The target is a bacterial DUF7716 domain-containing protein.

Target sequence: MKTVKGFDGLLVEAKNKTLPNVGWLYVDKDFDLDSKMDILNKNYYLAETNDESFDMQENDELRTFLESPTFCDIVDNKLEHHPNSTKDELLDAVVYYLEEDDFLD

Starting minibinder sequence: SRLSEREREAVRRYGEDQAEVLAILLERREFREQVEAVVRNPRWKPMLSRYIRRRAERILRRRGRAEALPSVEELVEAAIEVLREAAQ

Predicted starting complex, target first:
Amino acid sequence: MKTVKGFDGLLVEAKNKTLPNVGWLYVDKDFDLDSKMDILNKNYYLAETNDESFDMQENDELRTFLESPTFCDIVDNKLEHHPNSTKDELLDAVVYYLEEDDFLD
Amino acid sequence: SRLSEREREAVRRYGEDQAEVLAILLERREFREQVEAVVRNPRWKPMLSRYIRRRAERILRRRGRAEALPSVEELVEAAIEVLREAAQ
């Protein structure tokens, strides 16, 4: 299991193509999906194997954030439309997706 | 459209609401990747079920048919079958 600190860390993983190809990005059970502060500052947990991901799925101390491919596609879609997007603009695209289940261009 | 002719034909075999949901979701690369992951390893079905449940409800609500939500399990199996048949 790899621990990633904050949204900045998650973006670094996305840029480096080191996010899981399948499954979820996990967060602590008390993570508030409606809180920009939690999204920016709290930890994300990445499974390093499929078996670990299946174990994490059953872990009551964790909850799911987004599917890893979905997170990558949110970021990629925003950068495709606006290549110079800032961190705050990428965050807005993620928040939009969590609320609307759709991409913000 | 990302749907091939074979995928469109396969989708038409399902009920109107299922076919509409599948056609919309199959336009999304991340959906197709998740379905392919389930084909390779069925233990990923809960991931796909959660994805479908959220999206199917929203799709049908936008069309004024939120009360007509198809079985998520049926949508999971239909998505798998559409991609398998299209790959033949």

All structures and changes in binding described here are predicted, not measured.

The first step makes M47→L in binder helix 4, and the predicted effect is strongly negative. In the parent, the best design so far, methionine lies against target V22, G23 and W24. With leucine, no reliable binding pose emerges, perhaps because a branched side chain cannot follow this surface as flexible methionine does.

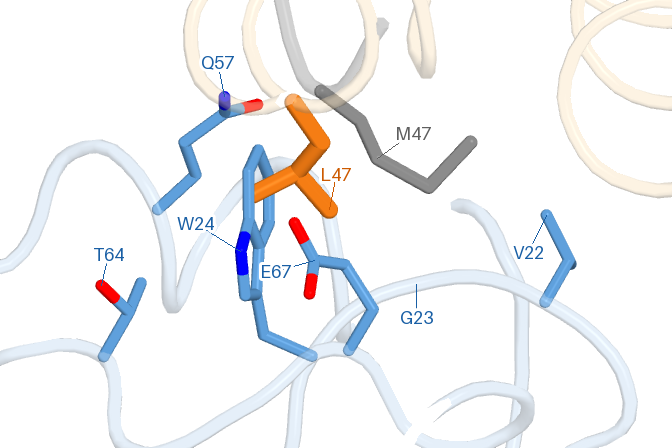
M47→L, with the old side chain gray, the new one orange and target residues, including V22, G23 and W24, blue. Throughout, dashed lines are the polar contacts of just the one model drawn; a bond that most other predictions lack is treated as absent in the text.

R29→Y and E30→Y in helix 3, made with R43→A in helix 4, are predicted to weaken binding greatly. Binder R29 forms a salt bridge with target D73, E30 rests on target P69, T70 and F103, and R43 leans on target F54. The variant cannot be placed with confidence, and no single edit can be blamed.

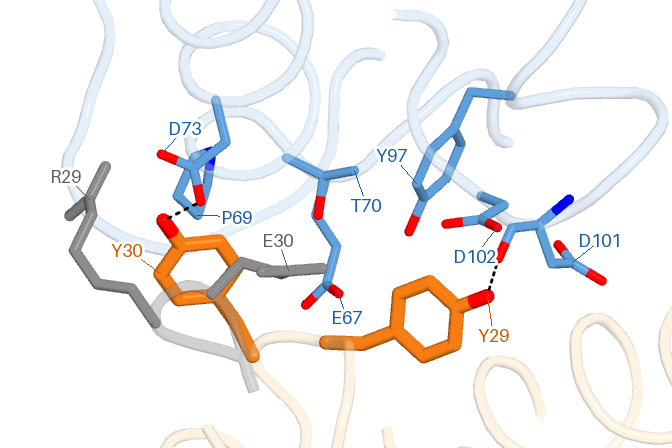
E30→Y and R29→Y near target P69, T70 and D73.

With R54→F in helix 4, the design ranks far lower. The arginine pairs with target D101 and hydrogen-bonds to the backbone of target L98. Phenylalanine can do neither, which may be why the complex becomes uncertain.

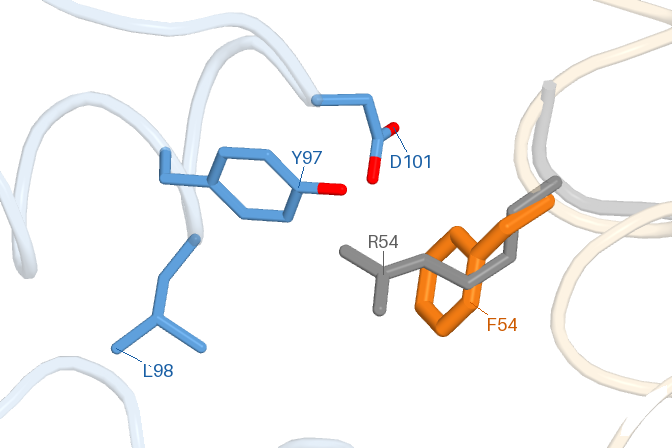
R54→F beside target Y97, L98 and D101.

M47→Q is expected to reduce affinity sharply. Glutamine has about the reach of methionine, but would bring a polar amide to target V22 and W24, and it yields no dependable pose. Taken with the leucine result, this suggests that both shape and nonpolar character matter here.

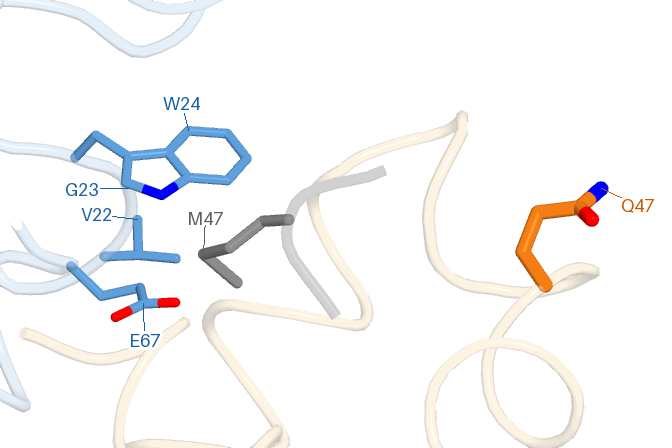
M47→Q with target V22, G23, W24 and E67.

E16→G, in a binder loop, is predicted to strengthen binding greatly, and this variant replaces the starting design as the parent. Neither residue keeps a steady hold on the target, so contacts do not explain the gain. Glycine might ease a turn, or losing a negative charge might suit this acidic target.

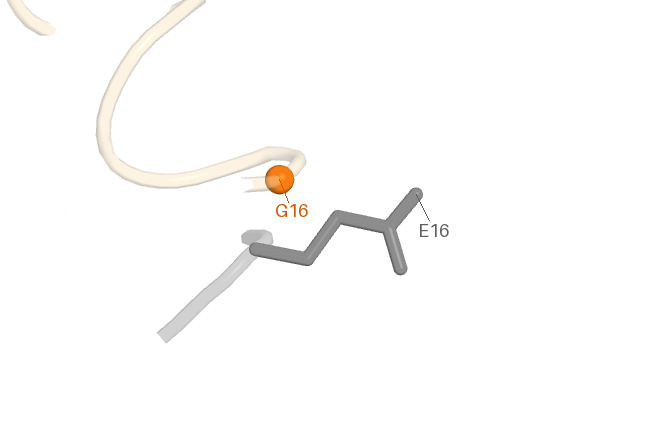
E16→G, with no target residue close enough to be drawn.

The next step combines E33→Q and A37→Q in helix 3 with A79→S in helix 5, and ranks far lower. In the parent, E33 only grazes target P69, A37 sits against target V22, and A79 has no lasting contact with the target. The variant has no trustworthy pose to show which edit matters.

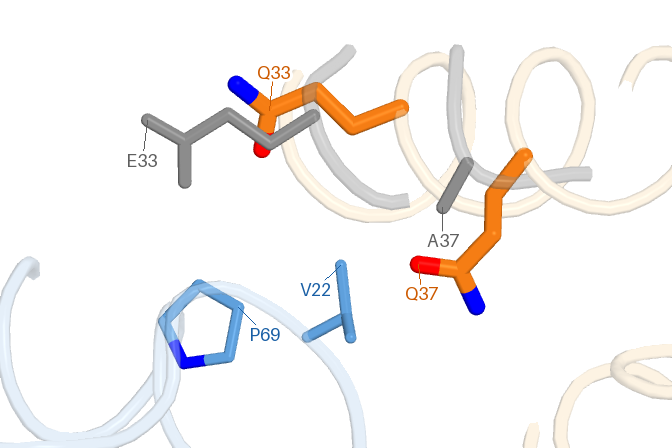
A37→Q and E33→Q near target V22 and P69.

When E33→Q and A37→Q come with Q18→P in helix 2, the predicted effect is strongly negative. Binder Q18 does not engage the target consistently, and the variant's placement is again uncertain. Proline could disrupt the helix, although this step does not isolate it.

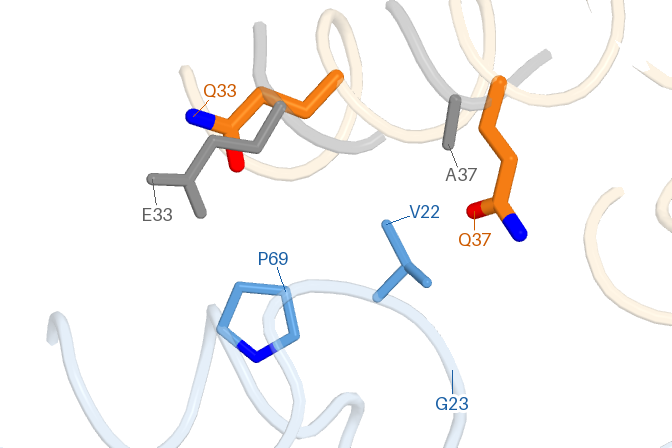
A37→Q and E33→Q with target V22, G23 and P69.

With E33→Q and A37→Q joined by E67→S in a binder loop, the design is predicted to bind more tightly, and all three edits pass into the parent. Q33 now settles on target P69 and hydrogen-bonds to the backbone of target N21, plausibly because an amide can donate a hydrogen bond where a carboxylate cannot. Q37 keeps alanine's contact with target V22, while binder position 67 has no steady partner before or after. Elsewhere, binder Q34 gains contact with target P69, and M47 loses target G23. Since the same glutamine pair fares so differently in the two preceding steps, the accompanying edit appears to matter, and none earns the credit alone.

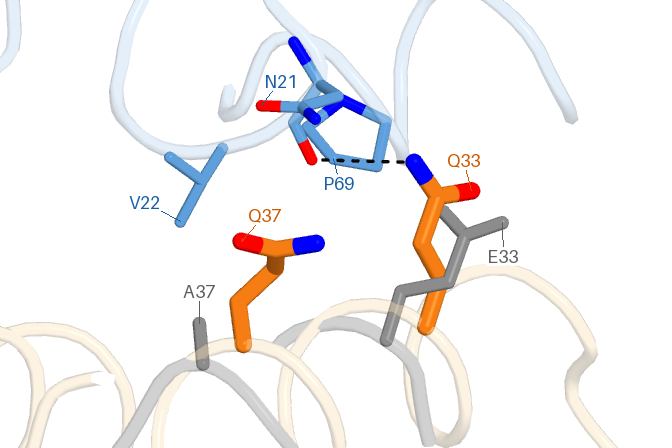
E33→Q and A37→Q beside target N21, V22 and P69.

W44→E in helix 4 is predicted to weaken binding severely. The tryptophan spreads across target V22, G23, N50, S53 and F54. Glutamate replaces that broad ring with a smaller, charged group, a likely reason that no convincing complex forms.

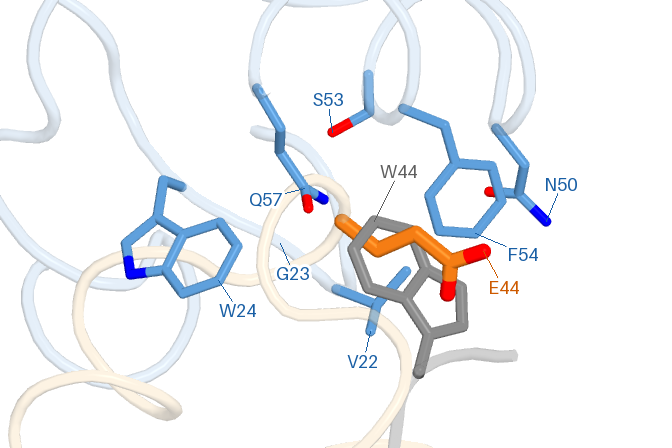
W44→E among target V22, G23, N50, S53 and F54.

R62→A, further along helix 4, ranks far lower. In the parent, this arginine makes salt bridges with target E100 and D102 and a hydrogen bond to the E100 backbone. Alanine has neither the reach nor the charge for this acidic patch, which probably accounts for its unresolved pose.

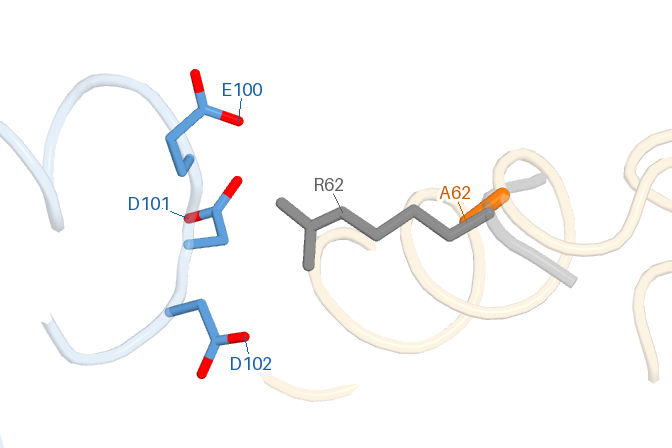
R62→A beside target E100, D101 and D102.

For E30→L, the predicted effect is large and negative. Binder E30 now fits against target P69, T70, D73 and F103 and hydrogen-bonds to T70. Leucine offers bulk without a polar tip and gives no reliable pose, suggesting that nonpolar contact alone is not enough.

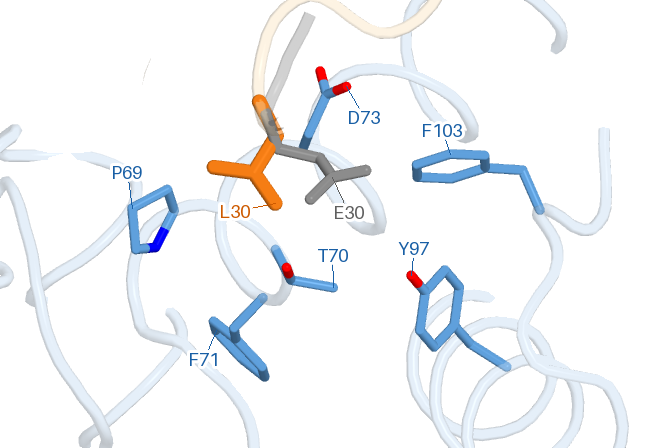
E30→L among target P69, T70, D73 and F103.

Together, R28→F, R29→W and R55→H are expected to reduce affinity greatly. From its loop, binder R28 pairs with target D102 and hydrogen-bonds to target Y97 and the D101 backbone. R29 pairs with target D73 and E80, while R55, in helix 4, engages target E67 and Y97. The rings would largely forfeit this charge pairing, which may explain the uncertain placement, but their separate effects are unknown.

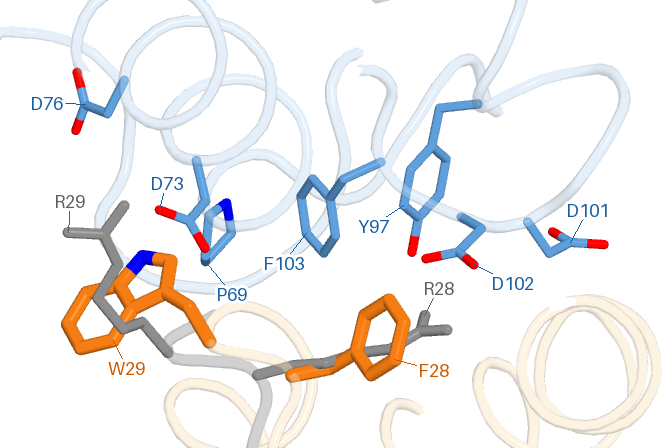
R29→W and R28→F near target D73, Y97, D102 and F103.

The E30→T variant is predicted to bind more weakly. Threonine retains target P69 and D73 and hydrogen-bonds to D73, but gives up T70 and F103. The binder also shifts: its R28 leaves target D101, D102 and F103 for E80, and its R29 gains a salt bridge with target D76 while approaching the like-charged target K17. The new pairings apparently fail to repay the losses.

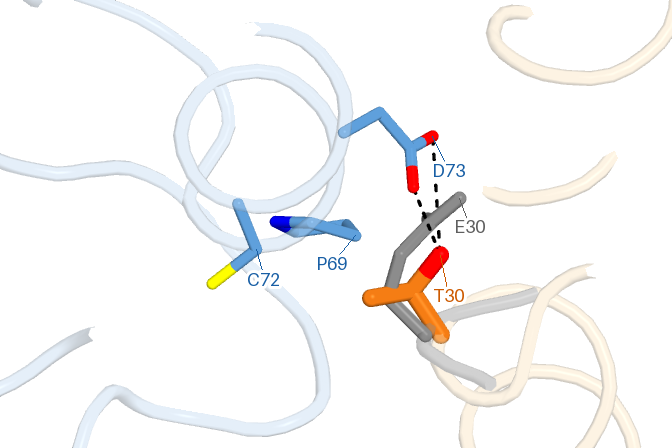
E30→T with target P69, C72 and D73.

Q37→E ranks far lower than the parent. Both side chains touch target V22, but binder E30 loses target P69 and trades its hydrogen bond with target T70 for one with Y97. Binder R28 loses target F103, and M47 regains target G23. As the edit hardly alters shape, the likely cost is a negative charge beside nonpolar V22 on an already acidic surface.

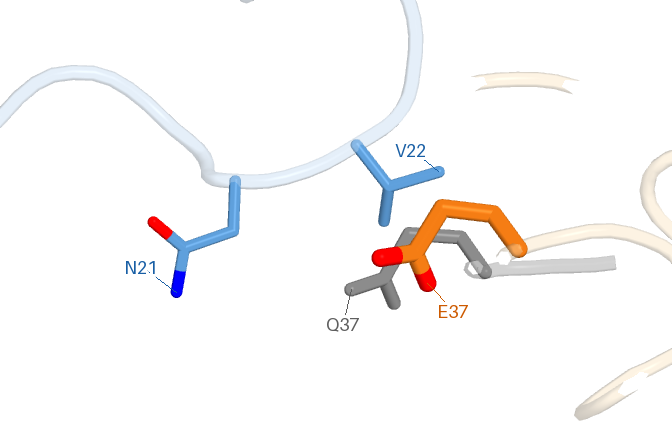
Q37→E beside target N21 and V22.

The combination of E30→F, W44→N and K45→E is predicted to weaken binding greatly. It removes the binder's carboxylate at target T70 and its large ring at target V22 and F54, and reverses a helix 4 charge that has no steady target partner. Any of these could contribute to the lack of a credible pose.

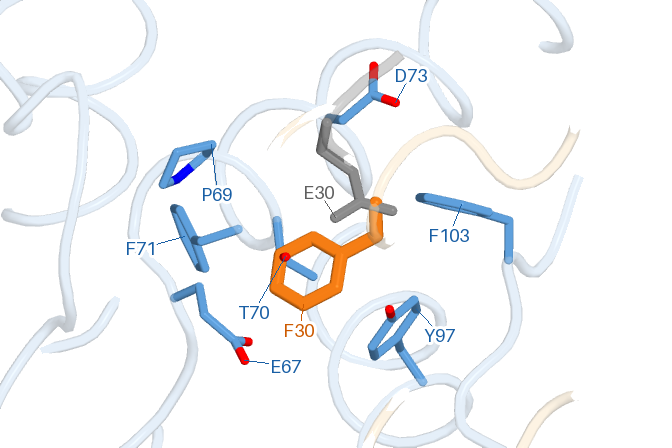
E30→F among target P69, T70, D73 and F103.

A step making R28→Y, M47→E and R55→Y has a strongly negative predicted effect. Tyrosine can hydrogen-bond but cannot replace the arginines' salt bridges to target D102 and E67, and glutamate would put charge against target V22 and W24. The binder's position is left in doubt, and the causes cannot be separated.

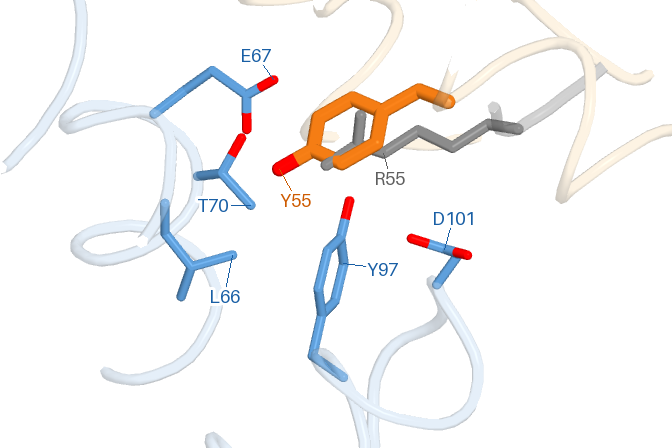
R55→Y near target E67, Y97 and D101.

The best design overall carries E16→G, E33→Q, A37→Q and E67→S, and is predicted to bind far more tightly than the start, through a confidently modelled interface.

Final sequence: SRLSEREREAVRRYGGDQAEVLAILLERREFRQQVEQVVRNPRWKPMLSRYIRRRAERILRRRGRASALPSVEELVEAAIEVLREAAQ

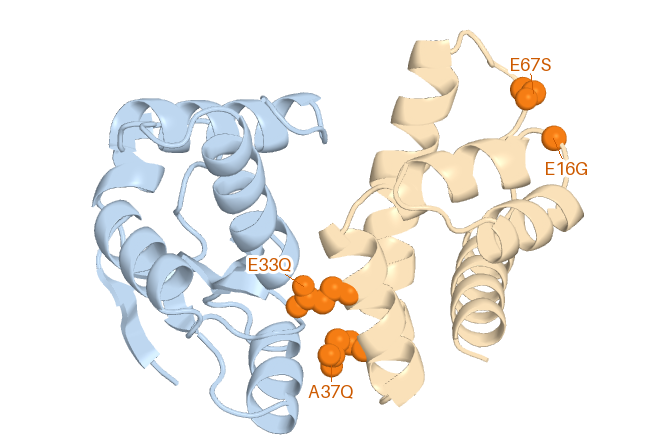
The whole final complex, with the target pale blue, the binder pale orange and the side chains that differ from the start as orange spheres.

The predictions favor a binder that meets this target's acidic surface with arginines. Binder R28, R54, R55, R58 and R62 surround the target stretch from Y97 to F103, while R29 faces target D73 and E80. Single edits support R54 and R62, whereas the others rest on combined edits or modelled contacts alone. At the target patch formed by V22, W24 and F54, the predictions favor a broad aromatic ring at binder position 44 and flexible, nonpolar methionine at 47.

In binder helix 3, they favor glutamate at 30, reaching target T70, and neutral glutamines at 33 and 37, at least alongside serine at binder position 67. Outside the interface, glycine is preferred at 16. They argue against trading interface arginines for rings or alanine, putting leucine or threonine at 30, putting leucine or glutamine at 47, and adding negative charge at 37 or 44, beside target V22.